The target is a zeta toxin domain-containing protein from Pseudomonadota, and the sequence used may be a single domain of it.

Target sequence: MSSKRTSRPRAAKTKSAPAAPKASSAVDERPSLWIIAGANGSGKTTAYREARLEDPLGSVWIINPDTLSARIAATEGLSLGDANLKAVQRIEQWLETSIDAHQTVGVETVLSTDKYRRLVLKAKQRGFRVNLVYVVLDSVDLNIARVAARVAKGGHDVPEHKIRERRVRSFQQLSWFLANSDRALIYDNSGATPSLLFAFDRDTISVHGRLFPELRTAVAEAFPDLWEALDDAV

Starting minibinder, 72 residues: DDEDAFEKAIKRAMKYLRKIFEHLAKQNGDGEVTEKQWVFLKELYIDLKDFIKDKFSGDDDDDDDDFFDDDD

The predicted pose of the binder on its target:
């Protein structure tokens, strides 16, 4: 039986409190795990800068696997395959150590596998806010064309069939990551600047543009009650 | 201005590195980090410096490839 002596209210008149109640919100002090996701060529770096979810002053560290791998290959005289393997090991150590140290960190990923599900669950267990930014193009042909343009400038190549496969798999992975995030944004980066399609924040969803069929499926699967409620309100 | 923002970014990176160092040193229990952990911290410093340089260089490429292992 619980005790009933739980409160001694003091009458607080609204009269003259110039209170700036800095509600000490644990949310303001929580570190974040940022997942910046999208198929090859989608423009993940550009999109999260436009989303303004990263402070340009370096408050959020986004791990860039291609930049890291290229530096390893150059500095250690390794083949690209060996440099990629070493970069994977370092990224994994980096992410784990940052979470254990209660420090905000992020990673760019195609999100074509379940590889980061364990990291998300660990971050949530450690009190992290999980933020997802998903970047999409309106056709895979645009992904392929943008990778080709990048390769013409000396950038990293990805075979077309992998681009197609990874795009499909990223749509399949998306629902789980949406459902396990605290905040999510979906951008269409087909045009000159990213266009917001969908937002989720804790217990609220909003649609800001036309969701491709694959995105509608992922959102509905991730938020079945919220999606049904939104659909009824229309 | 840009110079002030760059300096703040460096300062935040150093704070982040100190937090990582403190965590590793506490994990070891003697206030020190191992030689492998020093290599990790040095590599992390280089990665943070490169990240900050890219943010203020104005020469942005879309860099959106996932790692090789992600597709295995």
């Amino acid at each position: 039986m619980s005790s009933k002596r739980t409160s001694r209210p003091r009458a607080a008149k609204t009269k003259s409190a110039p209170a700036a109640p800095k509600a000490s919100s644990a949310v303001d002090e929580r570190p974040s795990l940022w997942i910046i996701a999208g198929a090859n060529g989608s423009g993940k770096t550009t999109a999260y800068r436009e989303a303004r979810l990263e402070d340009p002053l370096g408050s959020v560290w986004i791990i860039n696997p291609d930049t890291l791998s290229a530096r390893i290959a150059a500095t250690e005289g390794l083949s690209l395959g060996d440099a990629n393997l070493k970069a994977v090991q370092r990224i994994e150590q980096w992410l784990e150590t940052s979470i254990d140290a209660h420090q905000t960190v992020g990673v760019e990923t195609v999100l074509s596998t379940d590889k980061y599900r364990r990291l998300v669950l660990k971050a949530k267990q450690r009190g992290f806010r999980v933020n997802l930014v998903y970047v999409v193009l309106d056709s895979v042909d645009l992904n392929i064309a943008r990778v080709a343009a990048r390769v013409a400038k000396g950038g990293h190549d990805v075979p077309e069939h992998k681009i197609r496969e990874r795009r499909v798999r990223s749509f399949q992975q998306l629902s789980w990551f949406l459902a396990n995030s605290d905040r999510a944004l979906i951008y269409d980066n087909s045009g000159a600047t990213p266009s917001l399609l969908f937002a989720f924040d804790r217990d609220t969803i909003s649609v800001h543009g036309r969701l491709f069929p694959e995105l509608r499926t992922a959102v509905a699967e991730a938020f079945p009650d919220l999606w049904e409620a939104l659909d009824d309100a229309v | 201005d840009d110079e002030d923002a760059f300096e703040k970014a460096i300062k935040r990176a150093m704070k982040y590195l100190r937090k990582i160092f403190e965590h590793l040193a506490k994990q070891n229990g003697d206030g020190e980090v191992t030689e492998k952990q020093w290599v990790f911290l040095k590599e992390l410093y280089i990665d943070l410096k490169d990240f900050i340089k890219d943010k203020f260089s104005g020469d942005d490429d879309d860099d959106d490839d996932d790692f090789f292992d992600d597709d295995d």

The target's site includes an aromatic patch around Trp61 and Trp94, bordered by Thr97, Gln103, Arg71 and Arg90, and a polar region containing Lys44, Lys115, Arg150, Arg166 and Arg169. The starting binder lays two helices over the patch and extends an aspartate-rich tail into the polar region. Nothing here is measured: all structures and binding outcomes are computed. Each step alters the best design so far, called the parent.

## Step 1

With p.Tyr16Leu + p.Phe40Leu + p.Ile46Val + p.Asp70Arg, predicted binding is greatly reduced. The variant cannot be placed reliably, so only the old contacts offer clues. In the first helix, binder Tyr16 rests against target Trp61 and Gln103 and hydrogen-bonds to Trp94 and Ser98. In the second, binder Phe40 covers target Gln93, Trp94 and Thr97. Shrinking both aromatics plausibly costs more than trimming Ile46, beside target Arg71, or reversing a loosely held tail charge.

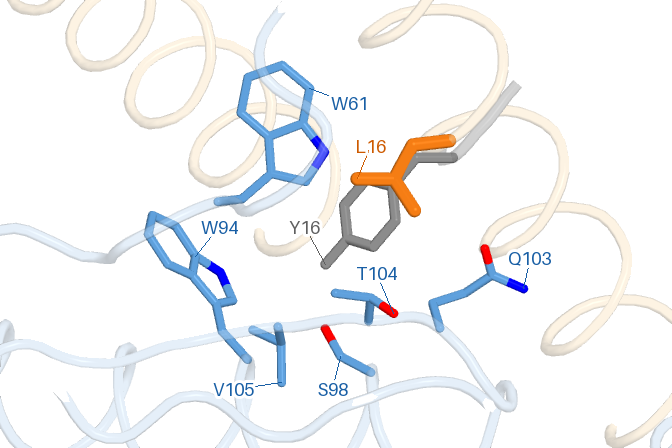
Binder p.Tyr16Leu, old side chain gray and new orange, with target residues including Trp61, Trp94 and Ser98 in blue. These views use one predicted model apiece and draw its polar contacts as dashes; some don't hold up in repeat predictions, and the text doesn't count them.

## Step 2

The variant p.Glu43Lys + p.Phe51Pro + p.Asp62Val + p.Asp64Ser is expected to be a much weaker binder, and its placement is also uncertain. In the parent, Glu43 and Asp64 form salt bridges with target Arg90 and Arg150 respectively, while Phe51 meets target Trp61 and Ile62. Lysine could repel Arg90, and proline probably disrupts the second helix.

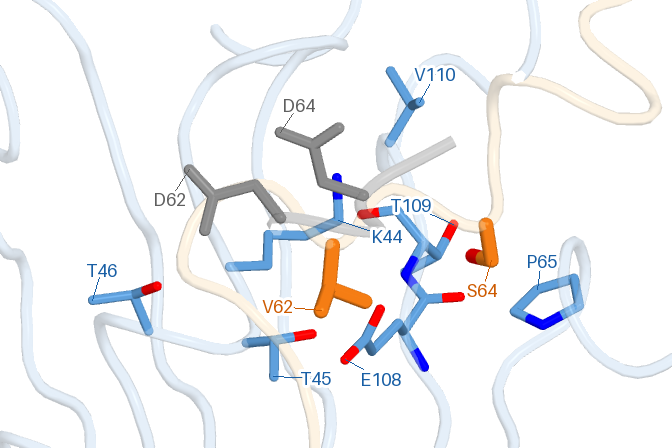
Binder p.Asp64Ser and p.Asp62Val, overlaid on the parent's pose, with target Lys44, Thr45 and Glu108.

## Step 3

For p.Leu44Met + p.Asp64Ala + p.Phe67Asp, predicted binding is improved, and this design becomes the parent. Binder Met44 keeps the second helix's contact with target Trp94. In the tail, Ala64 gives up the bridge to target Arg150 and lies against Asn64, while binder position 67 exchanges a hydrophobic contact with target Val88 for a salt bridge to Arg166. The new charge pair or methionine's flexible fit may help, but neither is tested alone.

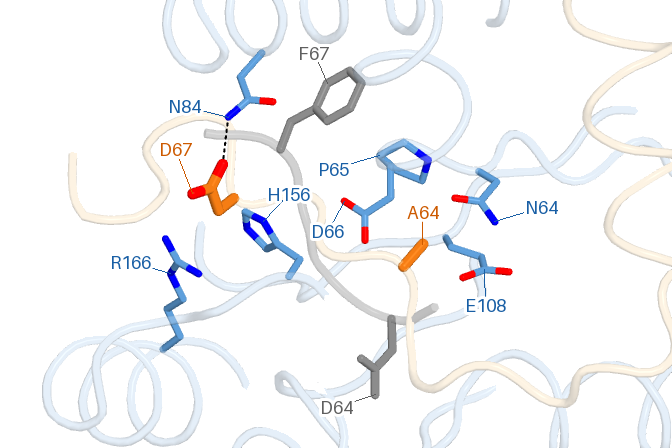
Binder p.Asp64Ala and p.Phe67Asp with target Asn64, His156 and Arg166.

## Step 4

The changes p.Asp54Phe + p.Lys55Arg + p.Asp66Ser leave predicted binding essentially unchanged, and the parent stays. Binder Phe54 loses a hydrogen bond to target Thr67. Binder Ser66 remains against target Pro65 but drops the bonds to Thr109 and Val110. A new salt bridge from binder Arg55 to target Glu54 may offset these losses.

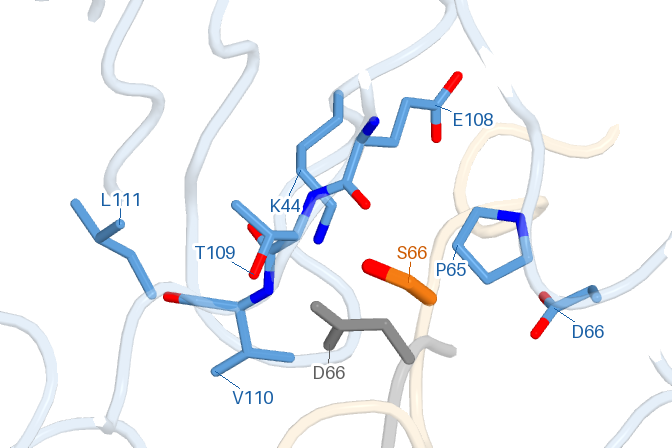
Binder p.Asp66Ser with target Pro65, Thr109 and Val110.

## Step 5

After p.Asp47Asn + p.Asp50Ser + p.Asp54Glu + p.Asp72Asn, predicted binding is about the same, so nothing is kept. Neutralizing binder Asp47, in the second helix, removes salt bridges to target Arg71 and Arg90 but preserves contact with Trp94. Binder Ser50 gains a hydrogen bond to Arg71, while Glu54 and Asn72 find no lasting partner. The charge at position 47 appears dispensable.

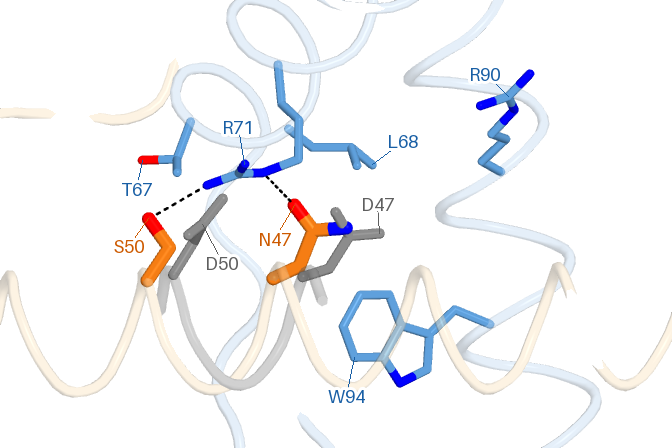
Binder p.Asp47Asn and p.Asp50Ser with target Arg71, Arg90 and Trp94.

## Step 6

A design carrying p.Tyr16Phe + p.Asp60Ser + p.Asp63Ala + p.Asp66Ser is expected to be a weaker binder. Binder Phe16 retains the ring contacts but loses tyrosine's hydrogen bonds, and position 60 remains peripheral. In the parent's tail, Asp63 bonds to the backbone of target Gly41, Ser42 and Gly43 and pairs with Lys44. Such glycine-rich loops often cradle anions, so losing this carboxylate is a plausible cause, though not an isolated one.

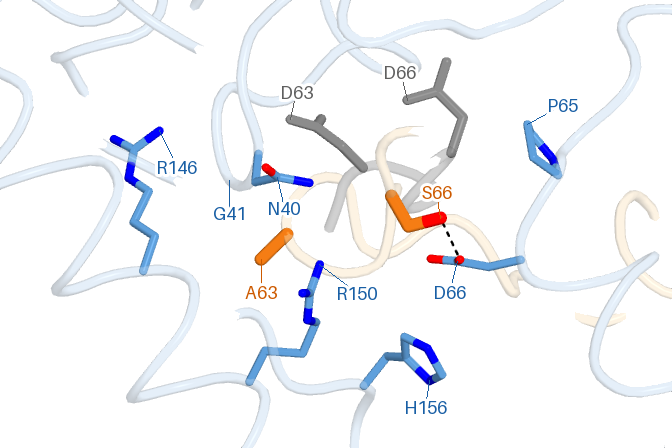
Binder p.Asp66Ser and p.Asp63Ala with target Gly41, Asp66 and Arg150.

## Step 7

With p.Phe40Ser + p.Ile52Val + p.Asp70Gln, predicted binding is reduced. Binder Ser40 only grazes the target surface that phenylalanine covers, and the shorter Val52 loses target Trp61. In the tail, Gln70 gives up a salt bridge to target Lys115. Thinner hydrophobic cover over both tryptophans is a likely explanation.

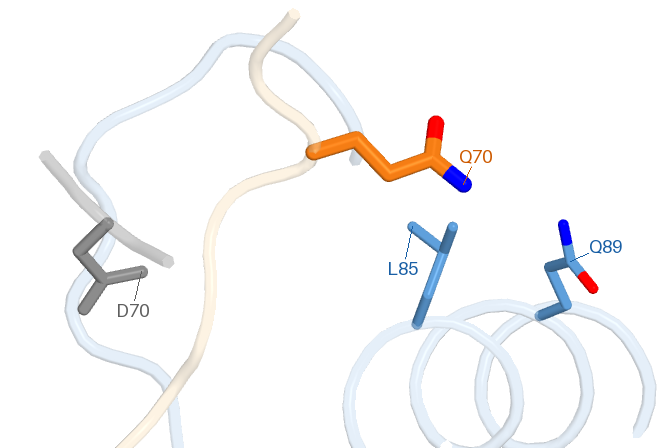
Binder p.Asp70Gln, with the parent overlaid on the new pose, beside target Leu85 and Gln89.

## Step 8

The combination p.His23Arg + p.Phe40Ala + p.Glu43Ser sharply reduces predicted binding. Binder Arg23, in the first helix, gains hydrogen bonds to target His102 and Gln103. However, binder Ala40 no longer reaches target Trp94, and Ser43 replaces salt bridges to target Arg71 and Arg90 with a hydrogen bond to Arg90. New bonds at the rim apparently cannot repay the lost bulk and charge.

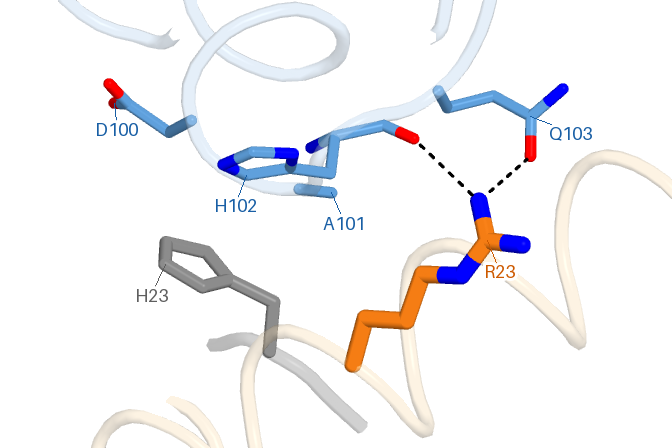
Binder p.His23Arg with target Asp100, Ala101, His102 and Gln103.

## Step 9

The variant p.Tyr16Asn + p.His23Trp + p.Lys55Glu is expected to be a far weaker binder. Binder Asn16 trades tyrosine's contacts for a hydrogen bond to the backbone of target Thr104, and the binder shifts. Binder Trp23 keeps histidine's partners and Glu55 stays marginal, which points to the missing ring at position 16.

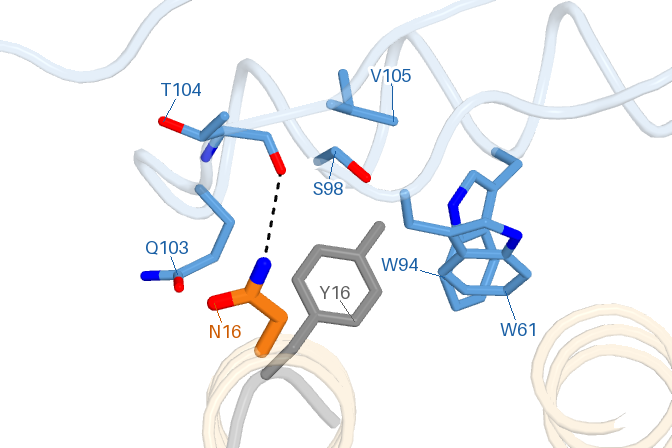
Binder p.Tyr16Asn with target Trp61, Gln103 and Thr104.

## Step 10

Under p.Tyr16His + p.Glu43Asp + p.Leu48Val, predicted binding is reduced. Binder His16 and Val48 both touch the two target tryptophans, and His16 still bonds to target Ser98. The shorter Asp43 holds target Arg90 but loses Arg71, and the binder moves. Smaller side chains may fit less snugly, although the largely preserved contacts do not settle the cause.

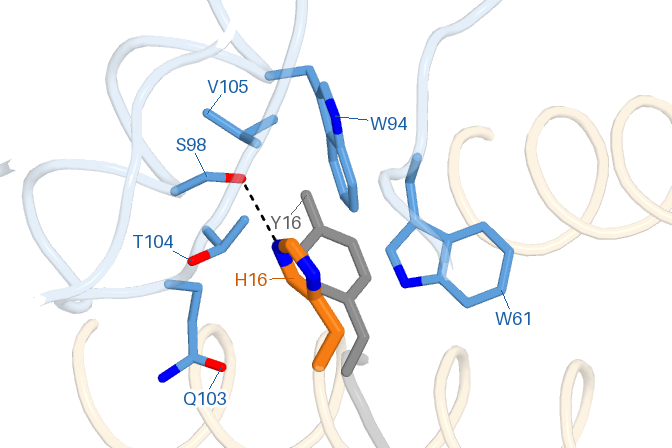
Binder p.Tyr16His with target Trp61, Trp94 and Ser98.

## Step 11

For p.Tyr16Trp + p.Ile20Asn + p.Phe40Ile, predicted binding is greatly reduced, and no trustworthy complex emerges. The parent's Ile20 sits against target Thr97, Ser98 and Gln103, where asparagine would offer less nonpolar surface. Tryptophan may be too bulky at binder position 16, and branched isoleucine poorly shaped for position 40.

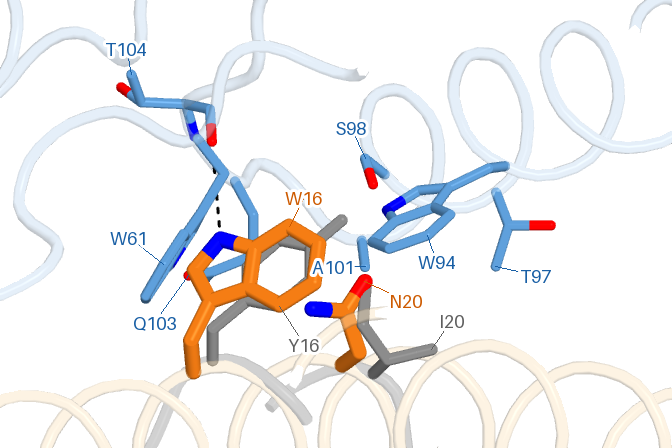
Binder p.Tyr16Trp and p.Ile20Asn with target Trp61, Trp94, Thr97 and Gln103.

## Step 12

The changes p.His23Ser + p.Asp54Val + p.Ala64Arg make little difference to predicted binding and are not kept. Binder Ser23 retains target Ala101 but not Asp100, and binder Val54 loses the bond to target Thr67. In the tail, Arg64 only brushes target Asn64 and nearby residues. These three positions seem tolerant.

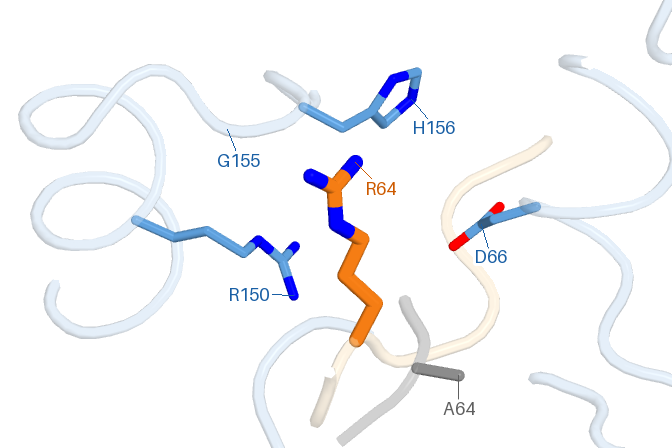
Binder p.Ala64Arg, with the parent overlaid on the new pose, near target Asp66, Arg150 and His156.

## Step 13

The design with p.Tyr16Phe + p.Phe40Met + p.Asp47Ser + p.Asp66Ser is expected to be a stronger binder and becomes the parent. Binder Phe16 keeps target Trp61 and Gln103, while Met40 covers the same target residues as phenylalanine. Binder Ser47 sheds the arginine bridges and touches both tryptophans, and Met44 now reaches target Trp61 too. In the tail, Ser66 uses its backbone to bond to target Asn40 and Asp66.

Removing a charge beside the aromatic patch may allow closer packing, but no change can take sole credit. Phe16 and Ser66 also appear in step 6, which strengthens the suspicion that p.Asp63Ala drives that loss.

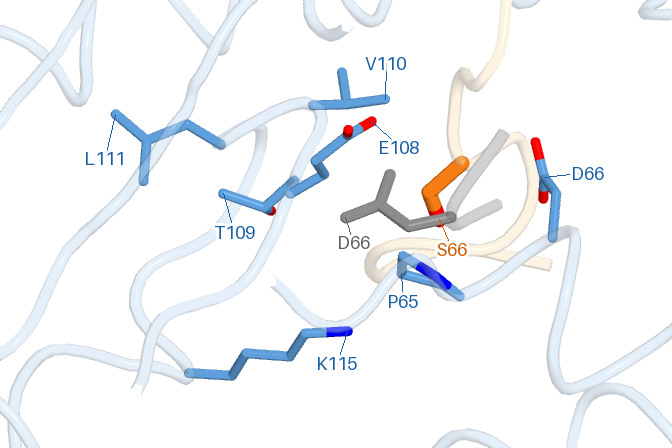
Binder p.Asp66Ser with target Pro65, Asp66 and Thr109.

## Step 14

With p.Phe16Asp + p.Ile20Leu + p.Glu43Asp + p.Leu48Gly, predicted binding falls steeply. Binder Asp16 leaves target Trp61 and bonds to Ser59, while binder Gly48 nearly loses Trp61 and may loosen the helix. The binder shifts, with Leu20 against target Trp94 and Thr97, and Asp43 bridging target Arg71 and Arg90. Those charge pairs apparently cannot replace the hydrophobic side chains around Trp61.

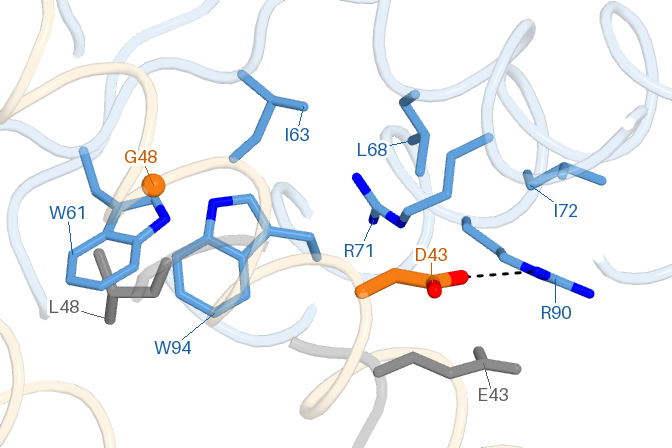
Binder p.Glu43Asp and p.Leu48Gly with target Trp61, Arg71, Arg90 and Trp94.

## Step 15

Following p.His23Tyr + p.Phe68Asn + p.Asp69Asn + p.Asp70Ile, predicted binding is roughly unchanged, and the parent stands. Binder Tyr23 keeps target Asp100 and Ala101. Binder Asn68 leaves the surface around target Ala87 and Val88 to bond with Asp66 and His156. Binder positions 69 and 70 both lose salt bridges to target Lys115, though Ile70 meets target Asn84 and Leu85. The tail seems able to compensate by rearranging.

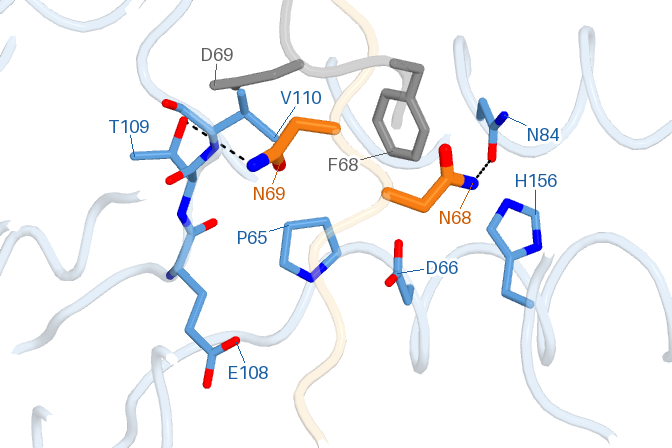
Binder p.Phe68Asn and p.Asp69Asn, with the parent overlaid on the new pose, near target Asp66, Thr109 and His156.

## The resulting design

The best design overall comes from step 13 and carries p.Tyr16Phe + p.Phe40Met + p.Leu44Met + p.Asp47Ser + p.Asp64Ala + p.Asp66Ser + p.Phe67Asp. It is expected to be a stronger binder than the start, and its interface is modelled with confidence.

Final sequence: DDEDAFEKAIKRAMKFLRKIFEHLAKQNGDGEVTEKQWVMLKEMYISLKDFIKDKFSGDDDDDADSDFDDDD

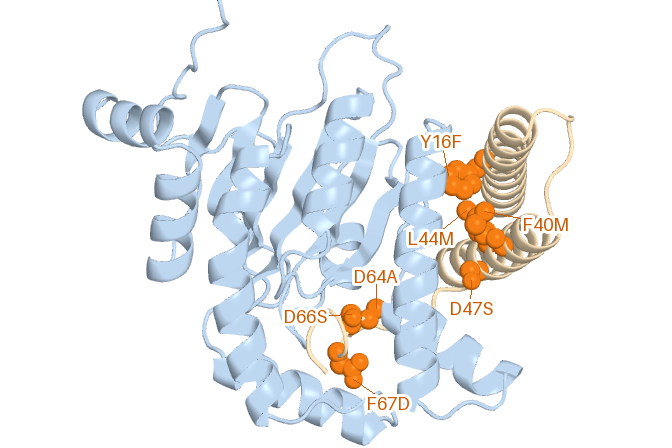
The final complex, target pale blue and binder pale orange, with side chains that differ from the start as orange spheres.

The predictions favor close hydrophobic cover of target Trp61 and Trp94, though grouped changes make each preference an inference. On the binder, that means phenylalanine or tyrosine at 16, isoleucine at 20, methionine or phenylalanine at 40, methionine or leucine at 44, and leucine at 48. Small, neutral serine suits position 47, and glutamate at 43 pairs with target Arg90.

In the tail, the predictions favor a carboxylate near target Gly41 and Lys44, supplied in the final design by binder Asp65. Binder positions 23, 54, 64 and 68 to 70 accept some variety. The changes to avoid, by these predictions, are small or polar residues at 16 and 40, loss of glutamate at 43, and proline or glycine in the second helix. Leucine or tryptophan at 16 and leucine or isoleucine at 40 also appear only in designs expected to bind far more weakly.